A binder for this site on ribosome-binding factor A, from a Gemmatimonadota bacterium, faced a mixed chemical problem. Leucines and an isoleucine offered greasy surface to cover, but among them sat arginines and glutamates, whose charges are costly to bury without a partner.

The target sequence: MPPNRRTVRLNQLLREELARLIQTEIKDPRVASVTVTRVEATRDMSYADVYVRTLTDEVPVDDAIAGLESAEGFVRRRLVRGLHLRRIPDFRFHADRALEHVQRIESLLDEALGESADDAGD

The starting design, a 69-residue minibinder: MRRLRRVLYRLLANPEDAFDAFEVFMLYRIRKAGPEERRRLVAEFNRNYDRMKRASPEEIRAYIDREMA

Co-folded model of the target and the binder:
């Protein structure tokens, strides 16, 4: 069983299941617009680093993280049911602060929305 | 919609920017949506994230064209 290939598949599986649980089962409104961009589990499965962004400006990302942290126990219980893992890691939640990417996406979005006082015509 | 199409197709012309087209498309829809539709669109974004991250520009364009129809 090659460890690097298994780790990549595990990270993808965790990301998918975390994203699903956050979207459908966590009732805390602070996480309503959260997306999981990356999951990195340690080789021994002690920890998984979970990187998140918010898709709207309604909740600061730090508040979204607080909501995720308060829901960690719930998330762990649900993952036991959905994944046949011998160990579910402790989750550590981080803001994905890819600042250049975020700024570029926001600039492109502003262009598409036409949110300028000049309202440059098409 | 004209501005959106212009931005998206400019991004899709460069394979390195194709995922950004998906991201901009979905964020545009989320920003325009009311609260119930926004929840649905956030779900759609998350459901498609991994697939679009690996998708070709042609696959992303097809998704966008279908959803804008």
């Amino acid at each position: 069983m090659p460890p690097n290939r298994r780790t990549v598949r595990l990270n993808q599986l965790l990301r998918e299941e975390l994203a699903r649980l956050i979207q459908t089962e966590i009732k805390d409104p602070r996480v309503a617009s959260v997306t999981v961009t990356r999951v990195e589990a340690t080789r021994d499965m002690s920890y998984a680093d979970v990187y998140v962004r918010t898709l709207t400006d309604e909740v600061p990302v730090d508040d979204a993280i607080a909501g995720l942290e308060s829901a960690e126990g719930f998330v762990r219980r649900r993952l036991v049911r959905g994944l046949h893992l011998r160990r579910i890691p402790d989750f550590r939640f981080h803001a994905d602060r890819a600042l250049e990417h975020v700024q570029r996406i926001e600039s492109l979005l502003d262009e598409a929305l036409g949110e300028s006082a000049d309202d440059a015509g098409d | 919609m004209r501005r959106l199409r212009r931005v998206l197709y400019r991004l899709l012309a460069n394979p390195e920017d194709a995922f950004d087209a998906f991201e901009v498309f979905m964020l545009y829809r989320i920003r325009k949506a009311g609260p119930e539709e926004r929840r649905r669109l956030v779900a759609e974004f998350n459901r498609n994230y991994d697939r679009m991250k690996r998708a070709s520009p042609e696959e992303i364009r097809a998704y966008i064209d279908r959803e804008m129809a």

The binder's first two helices lay against the target's C-terminal helix, while its third reached across neighboring strands and loops. Each step modified the baseline, the best design up to that point. All structures and binding outcomes here came from computation, not experiment.

## Step 1: E23L

The binder's Glu23, in helix 2, formed a salt bridge with the target's Arg53, hydrogen-bonded to His101 and rested against Ile105. With leucine there, the modelled interface deteriorated sharply, and no reliable bound arrangement emerged. Leucine can supply neither polar interaction, which probably explained the loss.

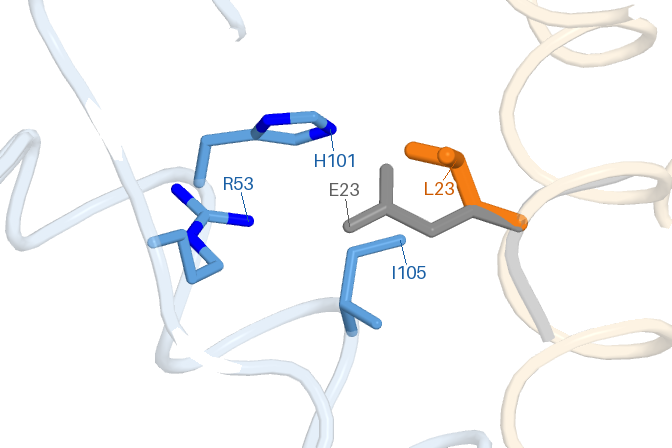
E23L beside the target's Arg53, His101 and Ile105, with the old side chain in gray, the new one in orange and target residues in blue. These views use one predicted model apiece and draw its polar contacts as dashes; only those that persist from model to model count as bonds in the text.

## Step 2: D17E and F45L

Asp17 in the binder's helix 2 paired with the target's Arg104, and Phe45 in helix 3 covered Thr35 and Leu55. Together, the substitutions were computed to be highly unfavorable, leaving the binder's placement uncertain. A longer acid might have misaligned the salt bridge, or leucine might have underfilled the ring's space.

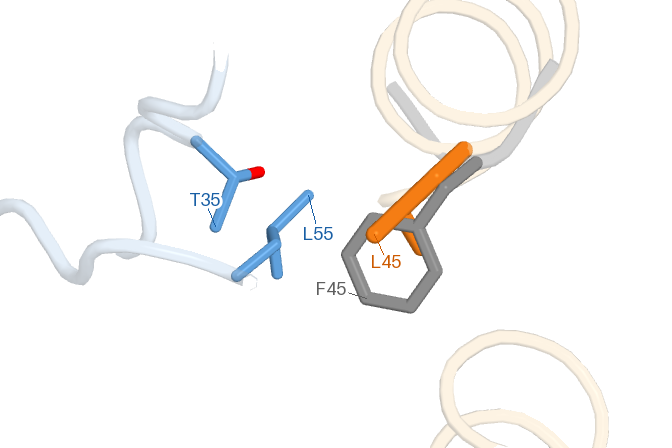
F45L with the target's Thr35 and Leu55.

## Step 3: I30L

The binder's Ile30, in helix 2, leaned on Leu55 in a target loop. Swapping it for leucine left the modelled interface essentially unchanged. Leu30 kept that contact, and the binder's Tyr49 picked up one with Arg15. The equally sized isomers seemed interchangeable, and the baseline kept isoleucine.

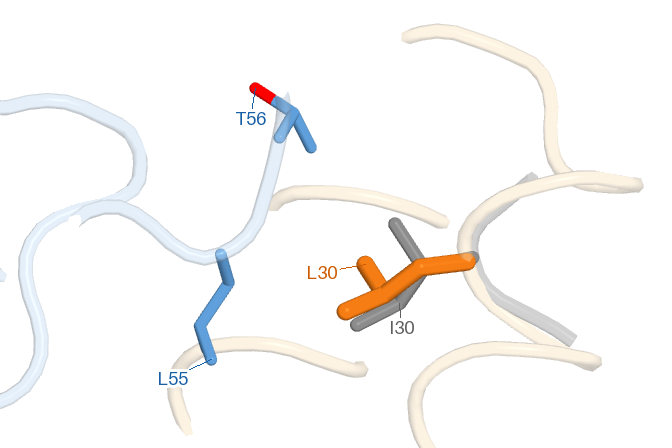
I30L near the target's Leu55 and Thr56.

## Step 4: I30M

The same Ile30, still against the target's Leu55, next became methionine. The modelled interface improved, and this design became the baseline. Met30 touched the same partner, so the contacts alone did not explain the gain. Its flexible, unbranched chain may have fitted the loop more comfortably.

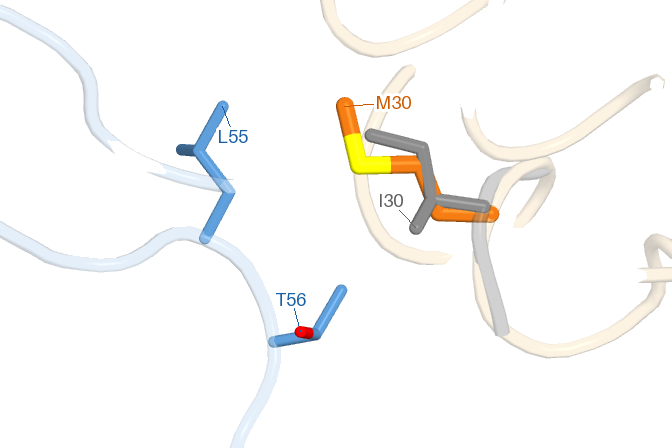
I30M alongside the target's Leu55 and Thr56.

## Step 5: L11W and R31Y

In the baseline, Leu11 of helix 1 met the target's Leu108, and Arg31 of helix 2 lay against Leu109. Making both aromatic was predicted to destabilize the complex severely. No trustworthy docking geometry remained. Either ring could have crowded the target helix, but their effects could not be separated.

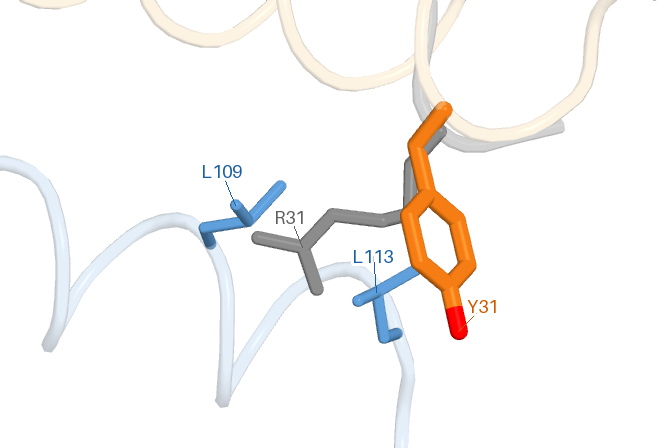
R31Y with the target's Leu109 and Leu113.

## Step 6: L27Y

The binder's Leu27, in helix 2, spanned the target's Leu55 and Leu109, linking loop and helix. Tyrosine was computed to be strongly unfavorable, and the binder found no convincing position. A larger ring tipped with a hydroxyl was probably a poor match for this nonpolar gap.

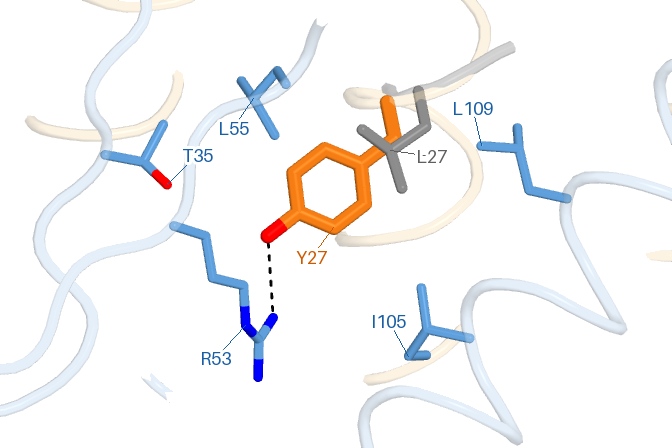
L27Y among the target's Thr35, Arg53, Leu55, Ile105 and Leu109.

## Step 7: D50E and R54S

Asp50 in helix 3 formed a salt bridge with the target's Arg15, close to the like-charged Glu16, while the binder's Arg54 had no lasting target contact. The modelled interface deteriorated with this pair. Glu50 kept the bridge and added packing against Arg15 but remained near Glu16, and Ser54 made no steady contact either. The contacts offered no clear cause.

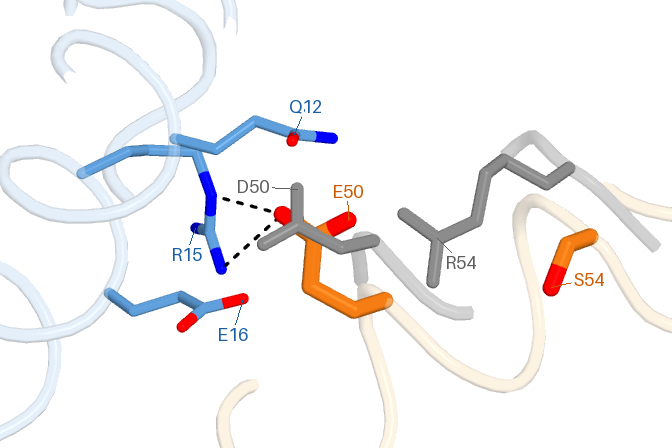
D50E and R54S, with the target's Gln12, Arg15 and Glu16.

## Step 8: L11M and K32R

The binder's Leu11 rested on the target's Leu108, whereas Lys32 in helix 2 only grazed Leu113. These substitutions were predicted to stabilize the complex, and both joined I30M in the baseline. Met11 retained the Leu108 contact, and Arg32 settled against Leu113. Fuller coverage of the target helix may have helped, although neither change was tested alone.

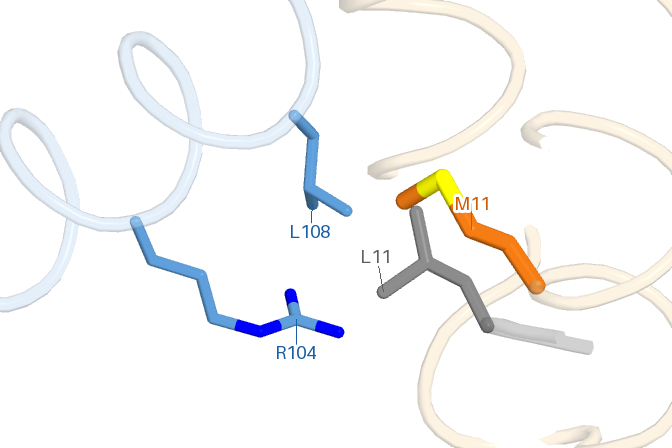
L11M next to the target's Arg104 and Leu108.

## Step 9: M30V

Met30, the binder's contact with Leu55 in the target loop, was shortened to valine. The modelled interface deteriorated greatly. Val30 merely brushed Leu55 and Thr56, and the binder's Asp50 lost its packing against Glu16. Valine apparently lacked the reach that isoleucine, leucine and methionine all had.

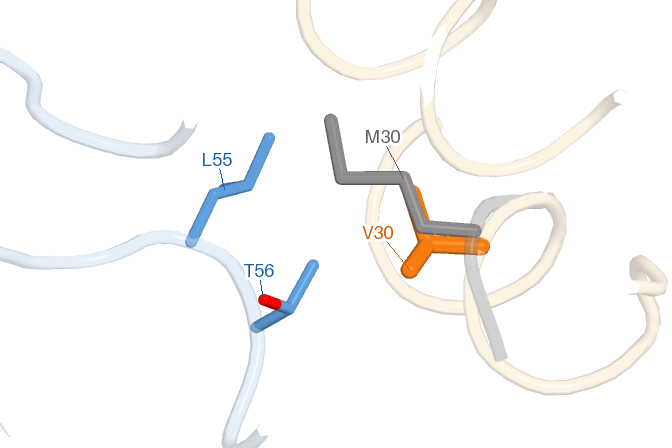
M30V with the target's Leu55 and Thr56.

## Step 10: R38L

From helix 3, Arg38 touched the target's Thr56 and formed a salt bridge with Glu58. Leucine in its place was computed to be very unfavorable. The Thr56 contact survived, but the bridge disappeared and the binder's Arg32 left Leu113. A new pairing of the binder's Arg2 with the target's terminal Asp122 did not compensate, suggesting that the charge beside Glu58 mattered.

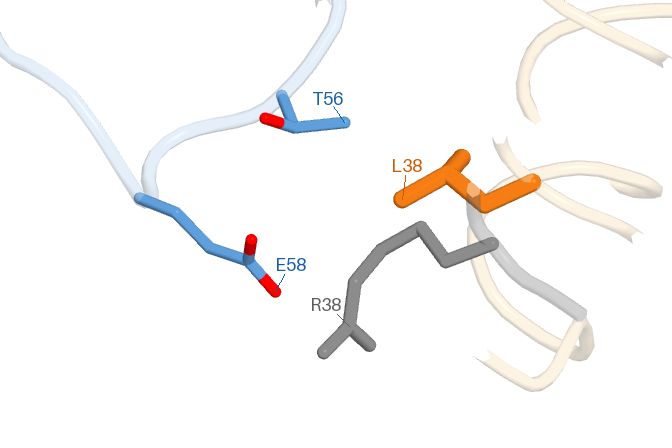
R38L beside the target's Thr56 and Glu58.

## Step 11: D20K and R47M

Asp20 in helix 2 paired with the target's Arg104 and touched Ile105, while Arg47 in helix 3 had no persistent partner on the target. The combination was predicted to destabilize the complex substantially. Lys20 lay against His101, Arg104 and Ile105, Met47 stayed unengaged, and the binder's Asp50 gained packing on Arg15. Reversing the charge beside Arg104 was the likelier cause, though it was not isolated.

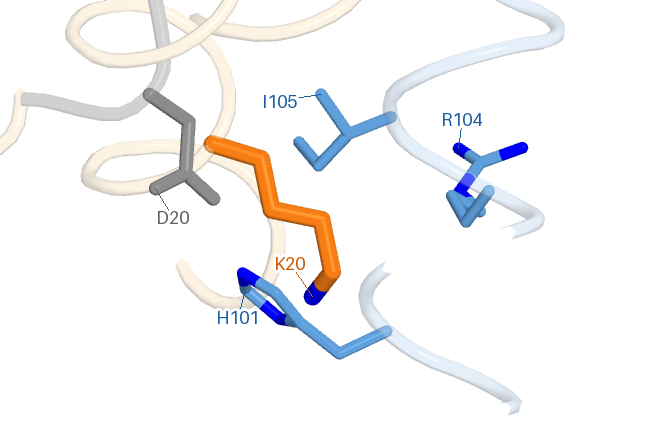
D20K with the target's His101, Arg104 and Ile105.

## Step 12: R3V

Arg3, early in the binder's helix 1, lay across the target's Ala112 and Gly114. With valine, the modelled interface deteriorated markedly. Val3 touched Glu115 instead, and the binder's Asp50 again lost its packing against Glu16. Arginine's long, positive side chain may have suited this acidic end of the target, even without a salt bridge.

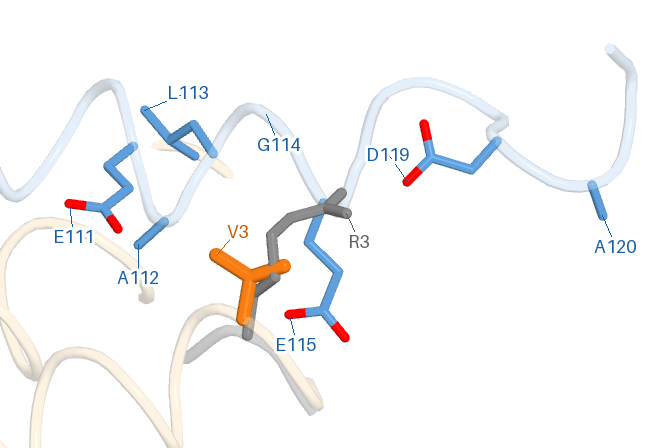
R3V near the target's Glu111 through Glu115, Asp119 and Ala120.

## Step 13: D17Y

The binder's Asp17, a salt-bridge partner of the target's Arg104, became tyrosine. This was computed to be unfavorable. Tyr17 packed against Arg104 without pairing its charge. Elsewhere, the binder's Arg31 lost its bridge to Glu106, and Asp50 its packing against Glu16. A neutral ring seemed only a partial replacement for the short acid.

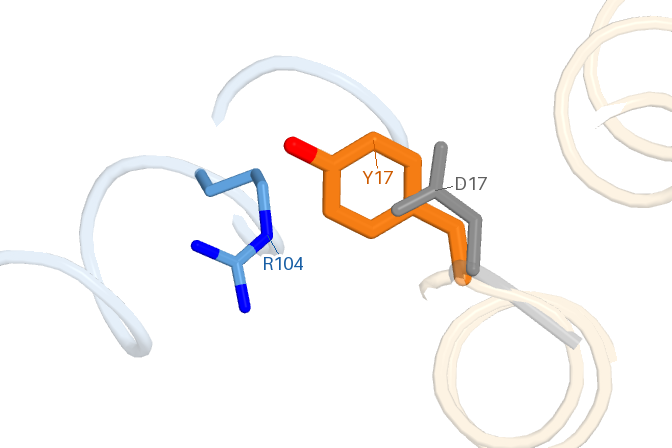
D17Y beside the target's Arg104.

## Step 14: R3D and R31Q

The binder's Arg3 covered the target's Ala112 and Gly114, and Arg31 bridged to Glu106 while touching Leu109. Replacing both was predicted to destabilize the complex heavily. Asp3 kept only Ala112, Gln31 shifted to Leu113, and the binder's Arg32 lost its contact there. Both substitutions removed positive charge facing an acidic stretch, so either could have contributed.

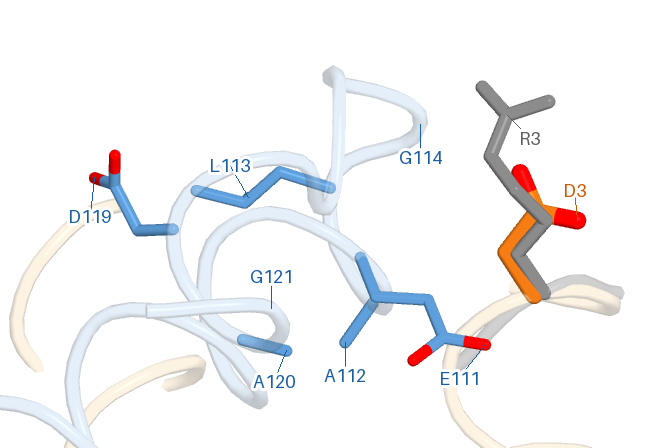
R3D near the target's Glu111 through Gly114 and Asp119 through Gly121.

## Step 15: M30F

The binder's Met30, resting on the target's Leu55, was exchanged for phenylalanine. The modelled interface deteriorated badly, and no dependable bound structure was obtained. Taken with the earlier variants, this suggested a narrow size window, with valine too short and a rigid ring too bulky.

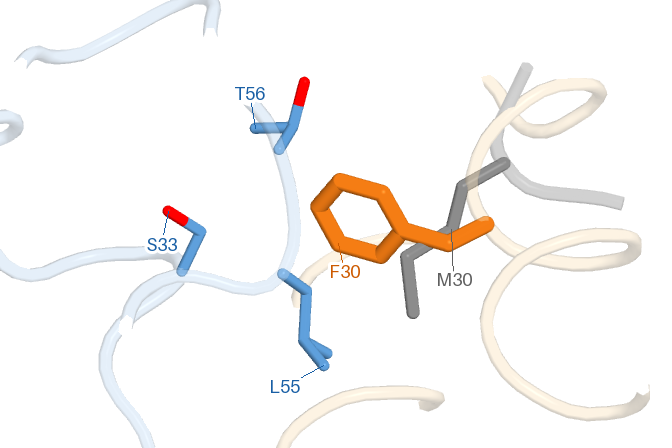
M30F with the target's Ser33, Leu55 and Thr56.

## Step 16: R31N

Here the binder's Arg31, paired with the target's Glu106 and lying on Leu109, was changed by itself. Asparagine was computed to be strongly unfavorable. Like glutamine before it, Asn31 touched only Leu113. Arginine probably worked by combining a chain long enough to cover Leu109 with a charge for Glu106.

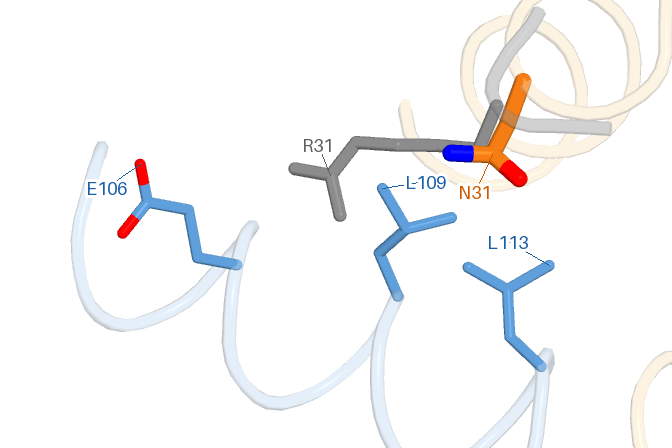
R31N among the target's Glu106, Leu109 and Leu113.

## Step 17: D17L and E23L

The binder's Asp17 engaged the target's Arg104, while Glu23 met Arg53, His101 and Ile105. Turning both into leucine was predicted to destabilize the complex profoundly, and the binding mode became uncertain. E23L alone had done similar damage to the starting design, so the contribution of D17L could not be judged.

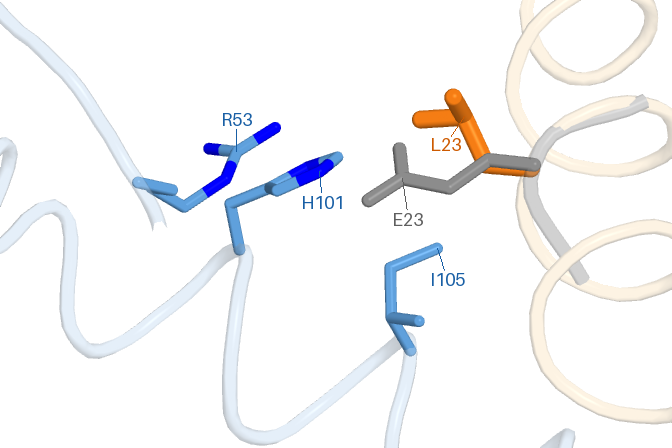
E23L with the target's Arg53, His101 and Ile105, the variant overlaid on the earlier design's pose.

## Step 18: D17Y and D50H

The binder's Asp17 paired with the target's Arg104, and Asp50 paired with Arg15 while touching Glu16. With tyrosine and histidine installed, the modelled interface deteriorated drastically, yielding no credible placement. D17Y alone had been less damaging, which suggested that histidine added to the harm, perhaps by giving up the negative charge beside Arg15.

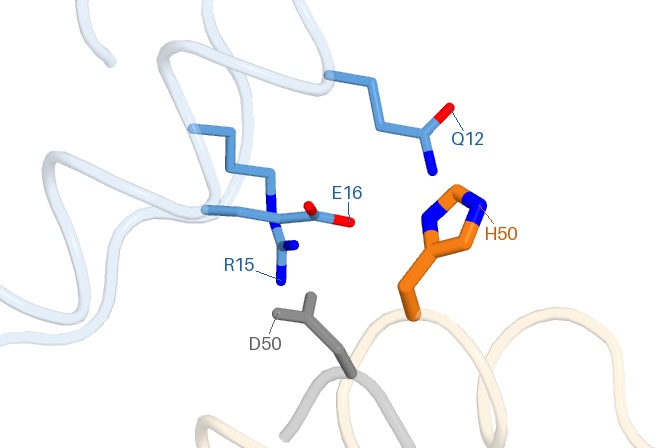
D50H near the target's Gln12, Arg15 and Glu16.

## Step 19: R3W

The binder's Arg3, against the target's Ala112 and Gly114, was replaced with tryptophan. The substitution was computed to be highly unfavorable. Trp3 reached Glu111, Ala112 and Glu115, but the binder's Leu4 lost Ala112, and Val7 lost Leu108 and Glu111. The ring may have nudged helix 1 away, and like valine and aspartate it lacked a positive charge.

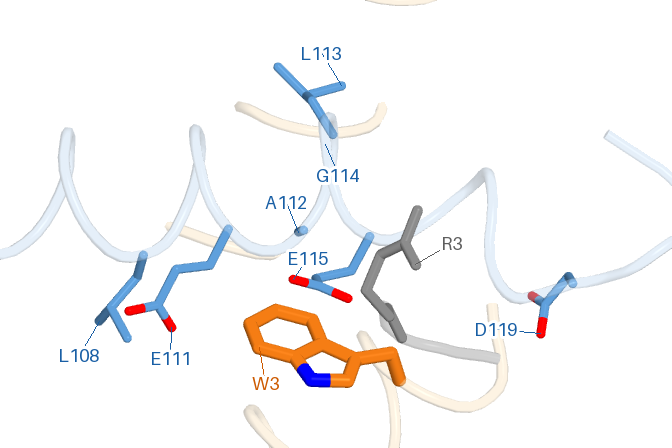
R3W with the target's Leu108, Glu111 through Glu115, and Asp119.

## What this target wants from a binder

The best design was the baseline set in step 8: MRRLRRVLYRMLANPEDAFDAFEVFMLYRMRRAGPEERRRLVAEFNRNYDRMKRASPEEIRAYIDREMA

It carried L11M, I30M and K32R, and its confidently modelled interface was computed to be far more favorable than the starting one.

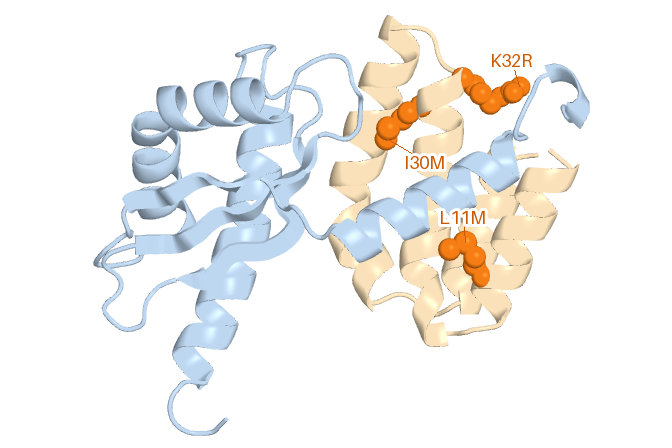
The final complex, with the target in pale blue, the binder in pale orange and side chains that differ from the start as orange spheres.

The predictions favored well-fitted aliphatic side chains over the target's leucines: binder Leu27 between Leu55 and Leu109, and Met30 on Leu55. Met11 on Leu108 and Arg32 on Leu113 were favored as a pair. The binder's Val7, Val24 and Tyr28 also covered the target helix, and Asn46 hydrogen-bonded to the strand at Val34 and Thr35, but none of these was varied.

Around that packing, the predictions favored complementary charges. Single substitutions supported binder Glu23 facing Arg53 and His101, Asp17 facing Arg104, Arg31 facing Glu106, Arg38 facing Glu58, and Arg3 at the end of the target helix. Evidence for Asp20 beside Arg104, Asp50 beside Arg15 and Phe45 over Thr35 and Leu55 came only from paired changes.

The changes to avoid, by these predictions, were neutralizing salt bridges, shrinking position 30, and introducing aromatic rings at positions 3, 17, 27 or 30. The computed gains came from modest changes in shape that left the binder's charges intact.